Engineer: Let's start with the surface the binder covers. The target is MEMO1 family protein tag-253 from Rhabditida, and the site combines helix residues such as Arg4, Tyr8, Phe12 and Val91, a strand running from Asn21 to Ser27, and loop residues such as Arg20 and Gly85. It is largely greasy, with basic spots at Arg4, Lys14 and Arg20.
The target sequence is: SSSRQTNYGKIFAKYVADPRNLFVISSDFCHWGKRFHFTPYEHNTGIPIHEQIAALDKQGMEAISCLEPGAFNEYLKKTQNTICGRNPISVMLQAAEHFRQMNNHSAELRFLRYSQSNQCRSLSDSSVSYAAGALFINPRH
The starting binder, a 93-residue minibinder, is: MKEFEPKPKNFKDGNNNYKLELKDGDDEFEIKAKISKDKDGIYYAIIEFYDKDGAFLAFIQRLDSLEEAKKEMAEILFELFKADGNAKIVIFR

This is the structural model for those sequences.
């Protein structure tokens, strides 16, 4: 639930400022294909399906990286993307939010890897996307 | 309901599996904890949150000794347990 995610975030916010500490996230991103009941695709653009999946996932990574908890939820509502890990991601986002409220340091989430299980090229194909990132803390001037 | 206060002695070098089960039976997280040592002798206390779909968040602390790693892990897990009134802890190896 949201209160659990908030409470866990508050606990971890106390530790986030220590440079010996690091949050790492890893999640399956888009599950694309008929077997997943999720096949968004723009016809007649000349853009391969796997590139359209990557663009959709890039928007998701951007929504998480902005570190605003509502932005990721809005992205999910708008796109219906099949990204896993909503609850763990929310704990990290809450930790970053409470940390920002507690001091003058800034936080930056960087996604460091993105891959797809295969390149979808037709409606008979399917794939799962993967992304991993880390939360970095920077002192402000 | 099984409640315990995590203490440093409860932790070993290597995998320390804890599972936080919700009292109402709706599991949002599985928490795994481990202490590892790299080739240079640096200890890491690692707490991983998994949801049902396999995604995870890891909180990783780089620490100077096994004793410090046990202490930090016990402290964080105790705070998580205390904050979640719907949890129970089942210890697995």

Analyst: Every structure and verdict here is a prediction model's reading of the interface, not a laboratory measurement. The parent is the best design so far, and each trial is compared with it.

Engineer: Trial one combines Glu28Tyr, Ile76Met, Glu79Met and Asp84Leu. In the parent, Glu28 has no steady contact and Ile76 packs on target Phe12 and Tyr15. Glu79 pairs with Lys14 and hydrogen-bonds to Tyr15, while Asp84 pairs with Arg4 and hydrogen-bonds to Tyr8. Is this something I'd regret ordering, binding-wise?

Analyst: Probably; predicted binding gets far worse, so the parent stays. The model no longer settles on a placement, leaving no new contacts to read. One possible reason is that Met79 cannot replace Glu79's polar contacts, but four mutations together hide their separate shares.

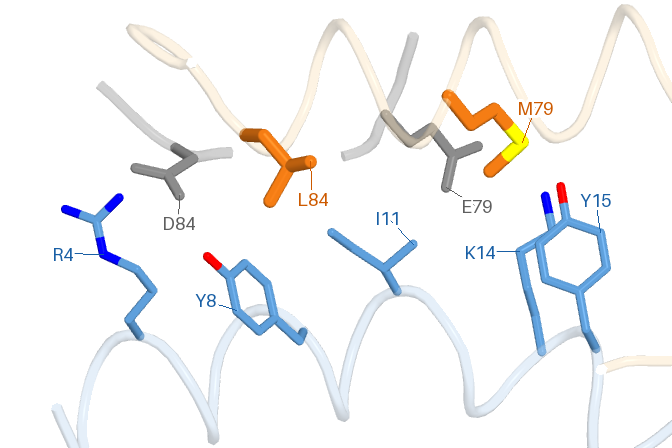
Glu79Met and Asp84Leu, drawn with target residues Arg4, Tyr8, Ile11, Lys14 and Tyr15; old side chains are gray, new ones orange and the target's blue. Dashes in these pictures mark polar contacts in a single prediction; the text counts only contacts that most of the models share.

Engineer: Verdict on Glu28Asn with Phe49Trp? Residue 28 sits idle in a loop, and Phe49, on a strand, packs on target Tyr8 and Phe12.

Analyst: Neutral, by prediction, and the parent is kept. Trp49 holds Phe12, leaves Tyr8, and reaches Phe23, Pro88 and Val91. Asn28 still touches nothing steadily. Probably one large aromatic side chain is simply standing in for another.

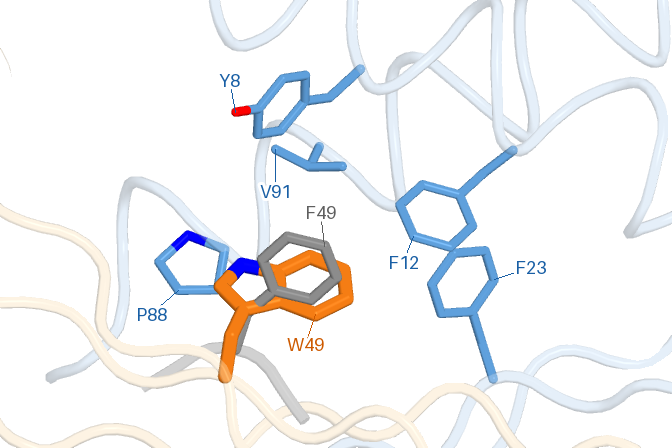
Phe49Trp beside target residues Tyr8, Phe12, Phe23, Pro88 and Val91.

Engineer: True or false: the variant with Glu28Thr, Leu57Val, Ala58Tyr and Ile60Met binds the target less tightly than the parent does? Leu57 packs on target Phe23, Pro88, Val91 and Met92. Residues 58 and 60 pair through their backbones with Val24 and Leu22.

Analyst: True, it is predicted to bind less tightly, so it isn't carried forward. Both backbone pairings survive, and Tyr58 adds packing on Val24. Val57, however, loses Phe23 and Val91 while picking up Ile25 and Ile89. Valine's smaller side chain may fill this greasy patch less well, though the trial doesn't isolate it.

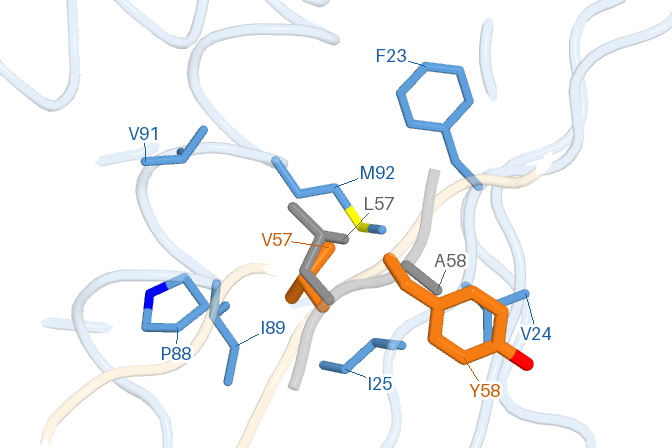
Leu57Val and Ala58Tyr with target residues Phe23, Val24, Ile25, Pro88, Ile89, Val91 and Met92.

Engineer: Evaluate Phe56Arg plus Asp84Arg: better binder, worse binder, or equivalent? Phe56 packs on target Ser26 and pairs with its backbone; Asp84 has the Arg4 salt bridge and the Tyr8 hydrogen bond.

Analyst: Equivalent, as modelled; the parent stands. Arg56 keeps the backbone pairing but not the packing. Arg84 loses both side-chain interactions and touches Arg4 only through a backbone hydrogen bond. The contacts don't explain why losing that salt bridge shows no cost.

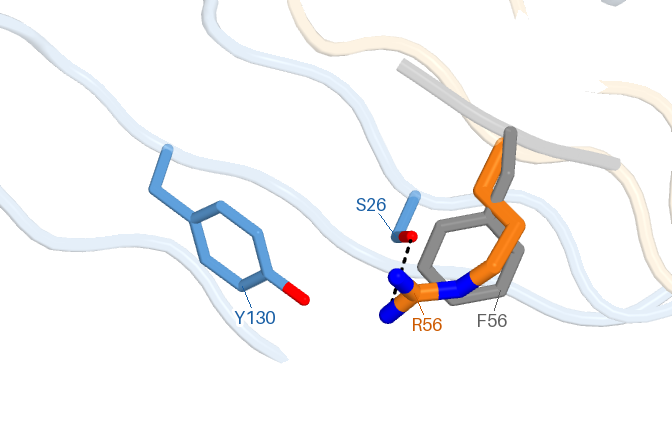
Phe56Arg near target residues Ser26 and Tyr130.

Engineer: What do Leu20Ala, Asp51Ser, Phe56Ile and Leu80Ile do to the binder's affinity for the target? Leu20 only grazes target Tyr8. Asp51 packs on Pro88 and hydrogen-bonds to Gly85's backbone, Phe56 is as before, and Leu80, on the helix, packs on Tyr8, Ile11 and Phe12.

Analyst: Nothing meaningful; predicted affinity holds steady, and the parent is unchanged. Ser51 keeps Pro88 but drops the Gly85 bond, which the binder's Asp53 picks up. Ile56 retains the backbone pairing, Ala20 loses its light touch, and Ile80 keeps Tyr8 and Phe12. Isoleucine is as greasy as leucine and similar in size, which probably helps at 80.

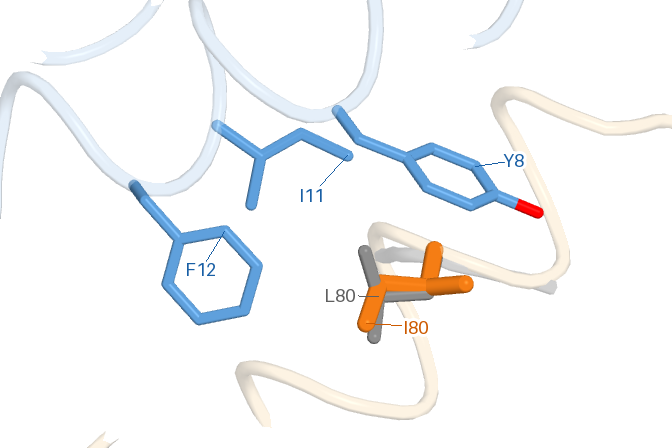
Leu80Ile against target residues Tyr8, Ile11 and Phe12.

Engineer: Is Ala55Ser with Ile60Thr something I'd regret ordering, binding-wise? Ala55, in a loop, packs on target Ser27 and Cys84; Ile60 pairs through its backbone with Leu22.

Analyst: Not really; predicted binding is unchanged, and the parent remains. Ser55 hydrogen-bonds to Ser27 and to Asp28's backbone but leaves Cys84. Thr60 keeps its pairing. Elsewhere, Asp51 loses its bond to Gly85's backbone and Glu79 its bond to Tyr15, so polar gains and losses may roughly cancel.

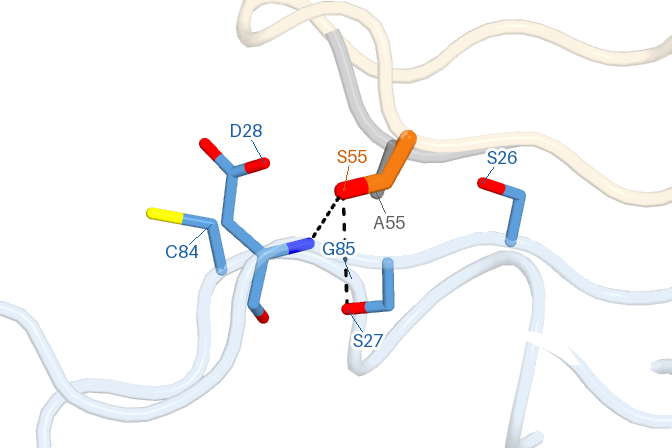
Ala55Ser with target residues Ser26, Ser27, Asp28, Cys84 and Gly85.

Engineer: Verdict on Glu28Asn, Ala55Trp, Phe56Met and Ala83Tyr together? Residue 28 is still idle, 55 and 56 have the contacts already described, and Ala83 lightly touches target Asn7 and Ile11.

Analyst: Neutral, again by prediction, with no change of parent. Trp55 spreads over nine target residues, including Ile25, Phe29, Ile83 and Pro88, and Tyr83 gains a hydrogen bond to Asn7. Met56 keeps its backbone pairing, and Asn28 stays idle. Asp51 loses its bond to Gly85's backbone, but the contacts don't really explain why so much new packing brings no gain.

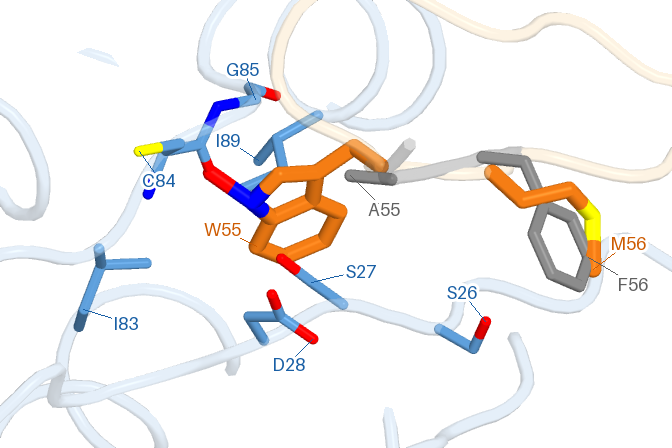
Ala55Trp and Phe56Met with target residues Ser26, Ser27, Asp28, Ile83, Cys84, Gly85 and Ile89.

Engineer: True or false: Phe29Leu with Phe59Tyr binds the target less tightly than the parent does? Phe29 packs on target Arg4, Tyr8, Asn87 and Pro88; Phe59 packs on Phe12, Tyr15, Asn21 and Phe23.

Analyst: True, it is expected to bind less tightly, and the parent holds. Tyr59 keeps all its packing and adds a hydrogen bond to Asn21. Leu29 loses Arg4, and Leu57 loses Phe23. The missing aromatic ring at 29 is a plausible cause, but the two mutations aren't separated.

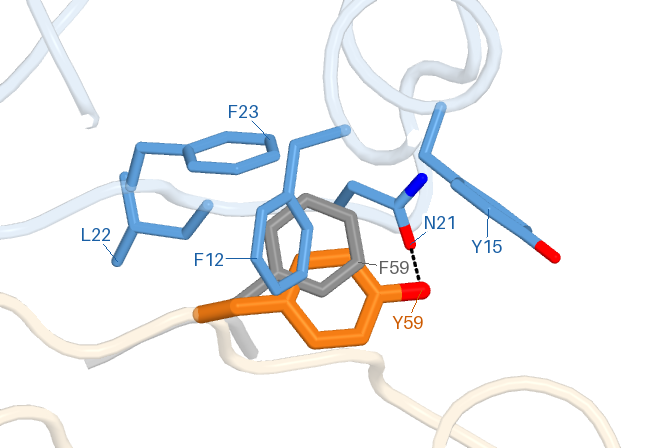
Phe59Tyr with target residues Phe12, Tyr15, Asn21, Leu22 and Phe23.

Engineer: Evaluate Leu22Asp plus Ala55Gly: better binder, worse binder, or equivalent? Leu22, in a loop, packs on target Arg4, and Ala55 packs on Ser27 and Cys84.

Analyst: Better binder, according to the model, so this pair becomes the parent. Asp22 forms a salt bridge with Arg4, while Gly55 only skims its neighbors. Asp51 now packs on Gly85 and also hydrogen-bonds to Arg86's backbone, and Phe49 reaches Pro88. Opposite charges at 22 and Arg4 may help, but credit can't be divided between the two.

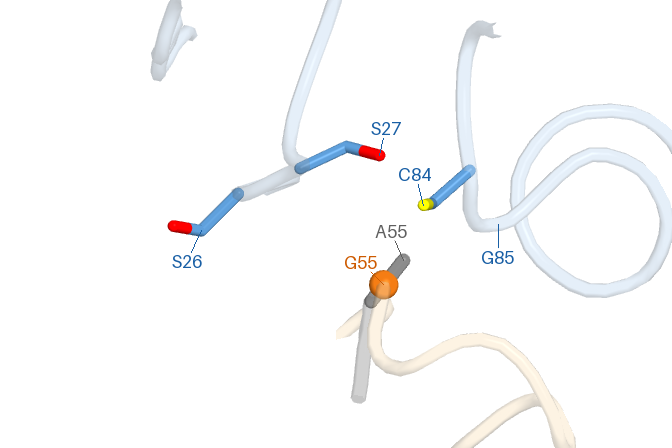
Ala55Gly with target residues Ser26, Ser27, Cys84 and Gly85.

Engineer: On that new parent, what do Phe49Tyr and Leu80Ile do to the binder's affinity for the target? Phe49 packs on target Tyr8, Phe12 and Pro88, and Leu80 on Tyr8, Ile11 and Phe12.

Analyst: Nothing meaningful; computed affinity holds steady, and the parent stays. Tyr49 swaps Phe12 for Val91 and gains a hydrogen bond to Gln5, while Ile80 keeps all three contacts. Phe29 loses Asn87, Pro88 and Val91. Tyr49's new polar contact may offset some of that loss.

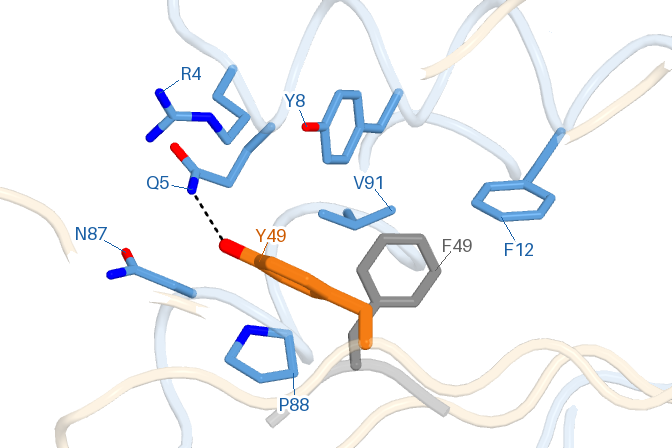
Phe49Tyr with target residues Arg4, Gln5, Tyr8, Phe12, Asn87, Pro88 and Val91.

Engineer: Is the set Leu20Ser, Phe29Leu, Leu57Arg and Glu72Ile something I'd regret ordering, binding-wise? Leu20 and Glu72 merely brush target Tyr8 and Tyr15. Phe29 packs on Arg4, Tyr8, Asn87, Pro88 and Val91, and Leu57 on Phe23, Pro88, Val91 and Met92.

Analyst: Probably; predicted binding gets worse, and the parent is retained. The binder shifts on the target. Arg57 keeps only a backbone pairing with Val24, Leu29 loses Arg4 and Val91, and Asp22 loses its salt bridge. Ser20 touches nothing steadily, and Ile72 still brushes Tyr15. A charged side chain at 57 likely suits that greasy patch poorly, though three other mutations came with it.

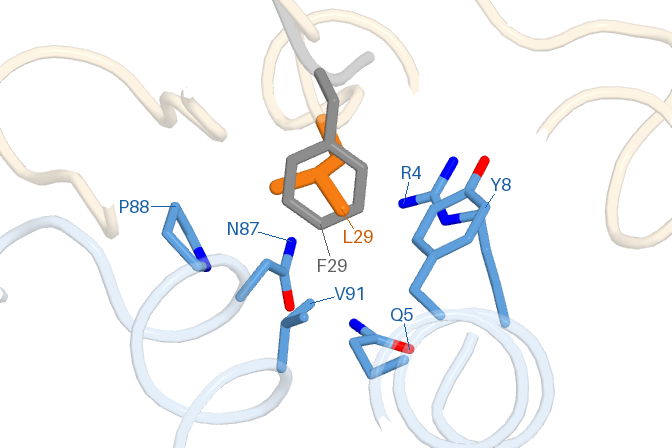
Phe29Leu with target residues Arg4, Gln5, Tyr8, Asn87, Pro88 and Val91.

Engineer: Verdict on Phe49Ile, Phe56Thr, Leu63Asn and Glu79Gln? Phe49 packs on target Tyr8, Phe12 and Pro88. Phe56 packs on and pairs with Ser26, Leu63 barely reaches Arg20, and Glu79 packs on Ile11 and pairs with Lys14.

Analyst: Beneficial, by prediction, and all four join the parent. Ile49 keeps Tyr8 and Phe12, and Thr56 keeps its backbone pairing. Asn63 hydrogen-bonds to Arg20; Gln79 holds Ile11 and trades the salt bridge for hydrogen bonds to Lys14 and Tyr15. A polar side chain facing Arg20 is a likely help, but no single mutation earns the credit.

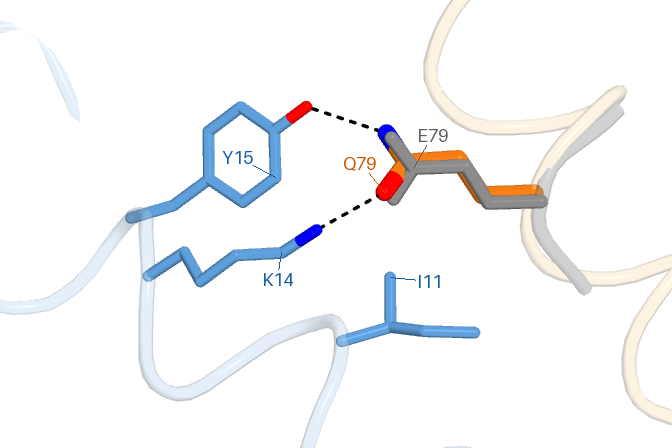
Glu79Gln with target residues Ile11, Lys14 and Tyr15.

Engineer: True or false: Phe29Tyr with Leu57Met binds the target less tightly than this parent does? Phe29 now packs on target Arg4, Tyr8 and Asn87, and Leu57 on Phe12, Phe23, Ile25, Pro88, Val91 and Met92.

Analyst: False; predicted binding is roughly equal, so the parent stays. Both new residues keep every one of those contacts. Tyrosine preserves the aromatic ring and methionine a sizeable greasy side chain, which probably explains the tie.

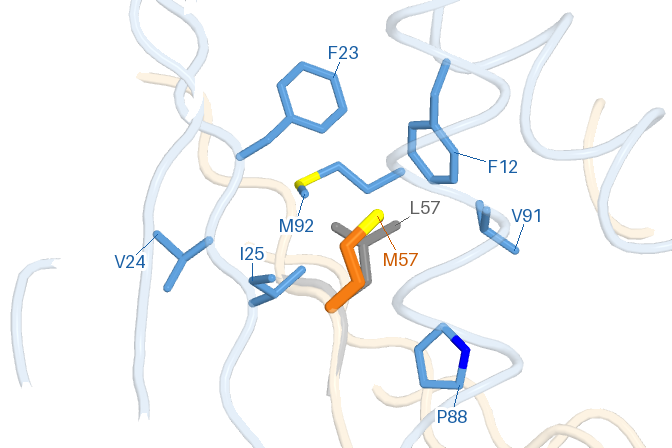
Leu57Met with target residues Phe12, Phe23, Val24, Ile25, Pro88, Val91 and Met92.

Engineer: Evaluate Gly55His plus Phe59Gly: better binder, worse binder, or equivalent? Gly55 only skims the target, while Phe59 packs on Phe12, Tyr15, Asn21 and Phe23.

Analyst: Worse binder, and by a large predicted margin; the parent stands. His55 gains a hydrogen bond to Ser27 and packs on Ser27, Asp28, Cys84 and Gly85. Gly59 barely touches Leu22 and Phe23. With no side chain, it leaves the aromatic packing unfilled, a likely cause, although His55 is not ruled out.

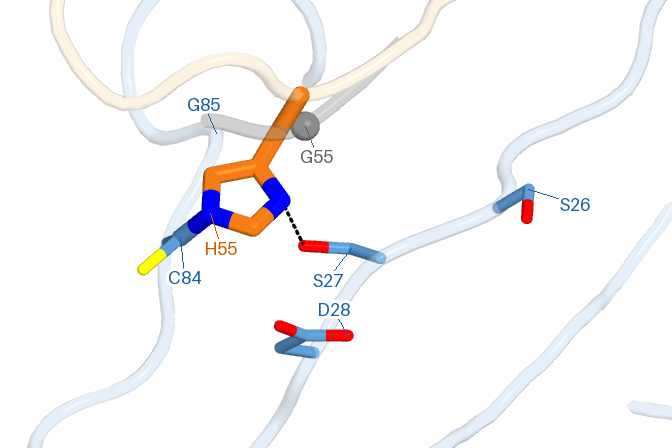
Gly55His with target residues Ser26, Ser27, Asp28, Cys84 and Gly85.

Engineer: What do Gly54Leu, Leu57Ile, Ala58Glu and Glu68Tyr do to the binder's affinity for the target? Gly54 and Ala58 pair through their backbones with target Gly85 and Val24, Leu57 packs broadly, and Glu68 forms a salt bridge with Arg20.

Analyst: They lower it a great deal, the model predicts, so the parent is kept. Leu54 loses its pairing, Ile57 merely grazes Phe23, Val24 and Ile25, and Tyr68 only brushes Arg20. Glu58 keeps its backbone pairing, and Glu72 picks up a salt bridge with Arg20. Lost greasy packing at 57 probably contributes, but the shares can't be separated.

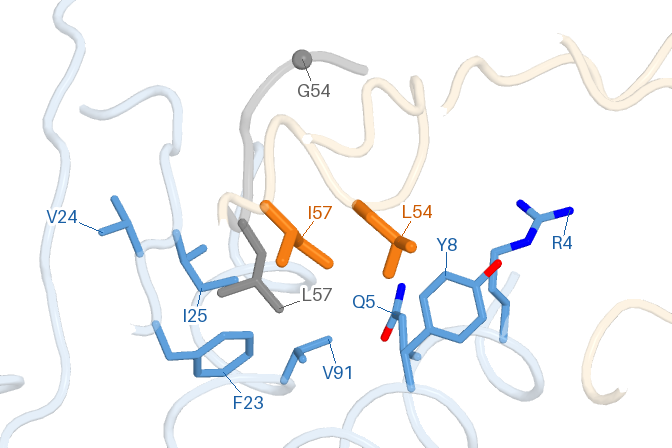
Leu57Ile and Gly54Leu with target residues Arg4, Gln5, Tyr8, Phe23, Val24, Ile25 and Val91.

Engineer: Is Asp22Val with Asn86Asp something I'd regret ordering, binding-wise? Asp22 holds the salt bridge with target Arg4; Asn86 has no steady contact.

Analyst: Not really; predicted binding is unchanged, and so is the parent. Val22 packs on Arg4 instead, and Asp86 lightly touches it. The new negative charge at 86 may partly compensate, so this doesn't show that Asp22 is dispensable by itself.

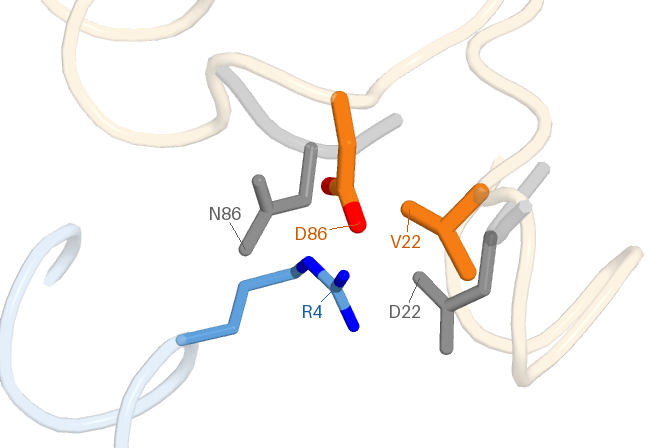
Asp22Val and Asn86Asp with target residue Arg4.

Engineer: Verdict on Ile49Trp, Asp51Gln, Thr56Met and Asp84Trp? Ile49 packs on target Tyr8 and Phe12. Asp51 hydrogen-bonds to Asn87 and its backbone and packs on Asn87 and Pro88, Thr56 pairs with Ser26, and Asp84 binds Arg4 and Tyr8.

Analyst: Detrimental, by prediction; the parent is not replaced. Trp49 trades Phe12 for Pro88 and Val91. Gln51 keeps its packing and hydrogen-bonds to the backbones of Cys84 and Asn87, and Met56 keeps its pairing. Trp84 packs on Arg4 and Tyr8 but loses the salt bridge. These contacts don't single out a cause, especially since Arg84 earlier showed no cost.

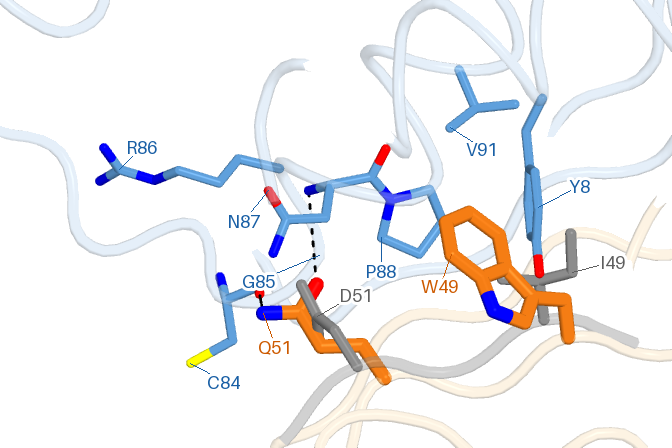
Asp51Gln and Ile49Trp with target residues Tyr8, Cys84, Gly85, Arg86, Asn87, Pro88 and Val91.

Engineer: So which design is best overall?

Analyst: The parent carrying Leu22Asp, Phe49Ile, Ala55Gly, Phe56Thr, Leu63Asn and Glu79Gln. It is predicted to bind better than the start.
The final binder sequence is: MKEFEPKPKNFKDGNNNYKLEDKDGDDEFEIKAKISKDKDGIYYAIIEIYDKDGGTLAFIQRNDSLEEAKKEMAEILFQLFKADGNAKIVIFR

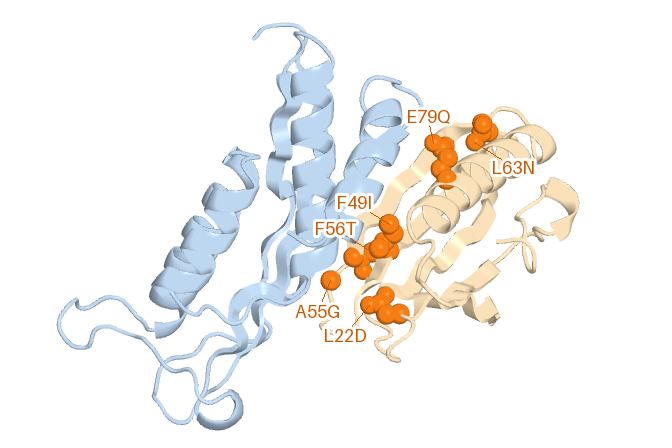
The whole final complex, with the target pale blue, the binder pale orange, and side chains that differ from the start as orange spheres.

Engineer: What does this target want from a binder?

Analyst: The predictions favor a greasy center with polar edges. At binder position 57, they favor leucine or methionine against target Phe23, Pro88, Val91 and Met92; valine, isoleucine and arginine all appear in weaker sets. Position 59 looks best as phenylalanine, and glycine there is a strong suspect in a large loss. Position 29 seems to want an aromatic ring, since tyrosine holds steady while both sets with leucine weaken. Position 80 accepts leucine or isoleucine.

Position 49 is more forgiving: isoleucine sits in the best design, and aromatics can hold steady, though tryptophan also appears in a losing set. At 56, the backbone pairing with Ser26 survives every side chain tried.

Around the edge, polar partners suit the basic spots: Glu68 and Asn63 near Arg20, Gln79 near Lys14 and Tyr15, and acids near Arg4. That last preference is soft, because Val22 and Arg84 each appear in sets that hold steady. Gly55 belongs to an improved pair, yet serine and tryptophan were tolerated there earlier, so extra contact alone is no guide. Above all, avoid emptying or charging the greasy center, and treat any lesson drawn from combined mutations as provisional.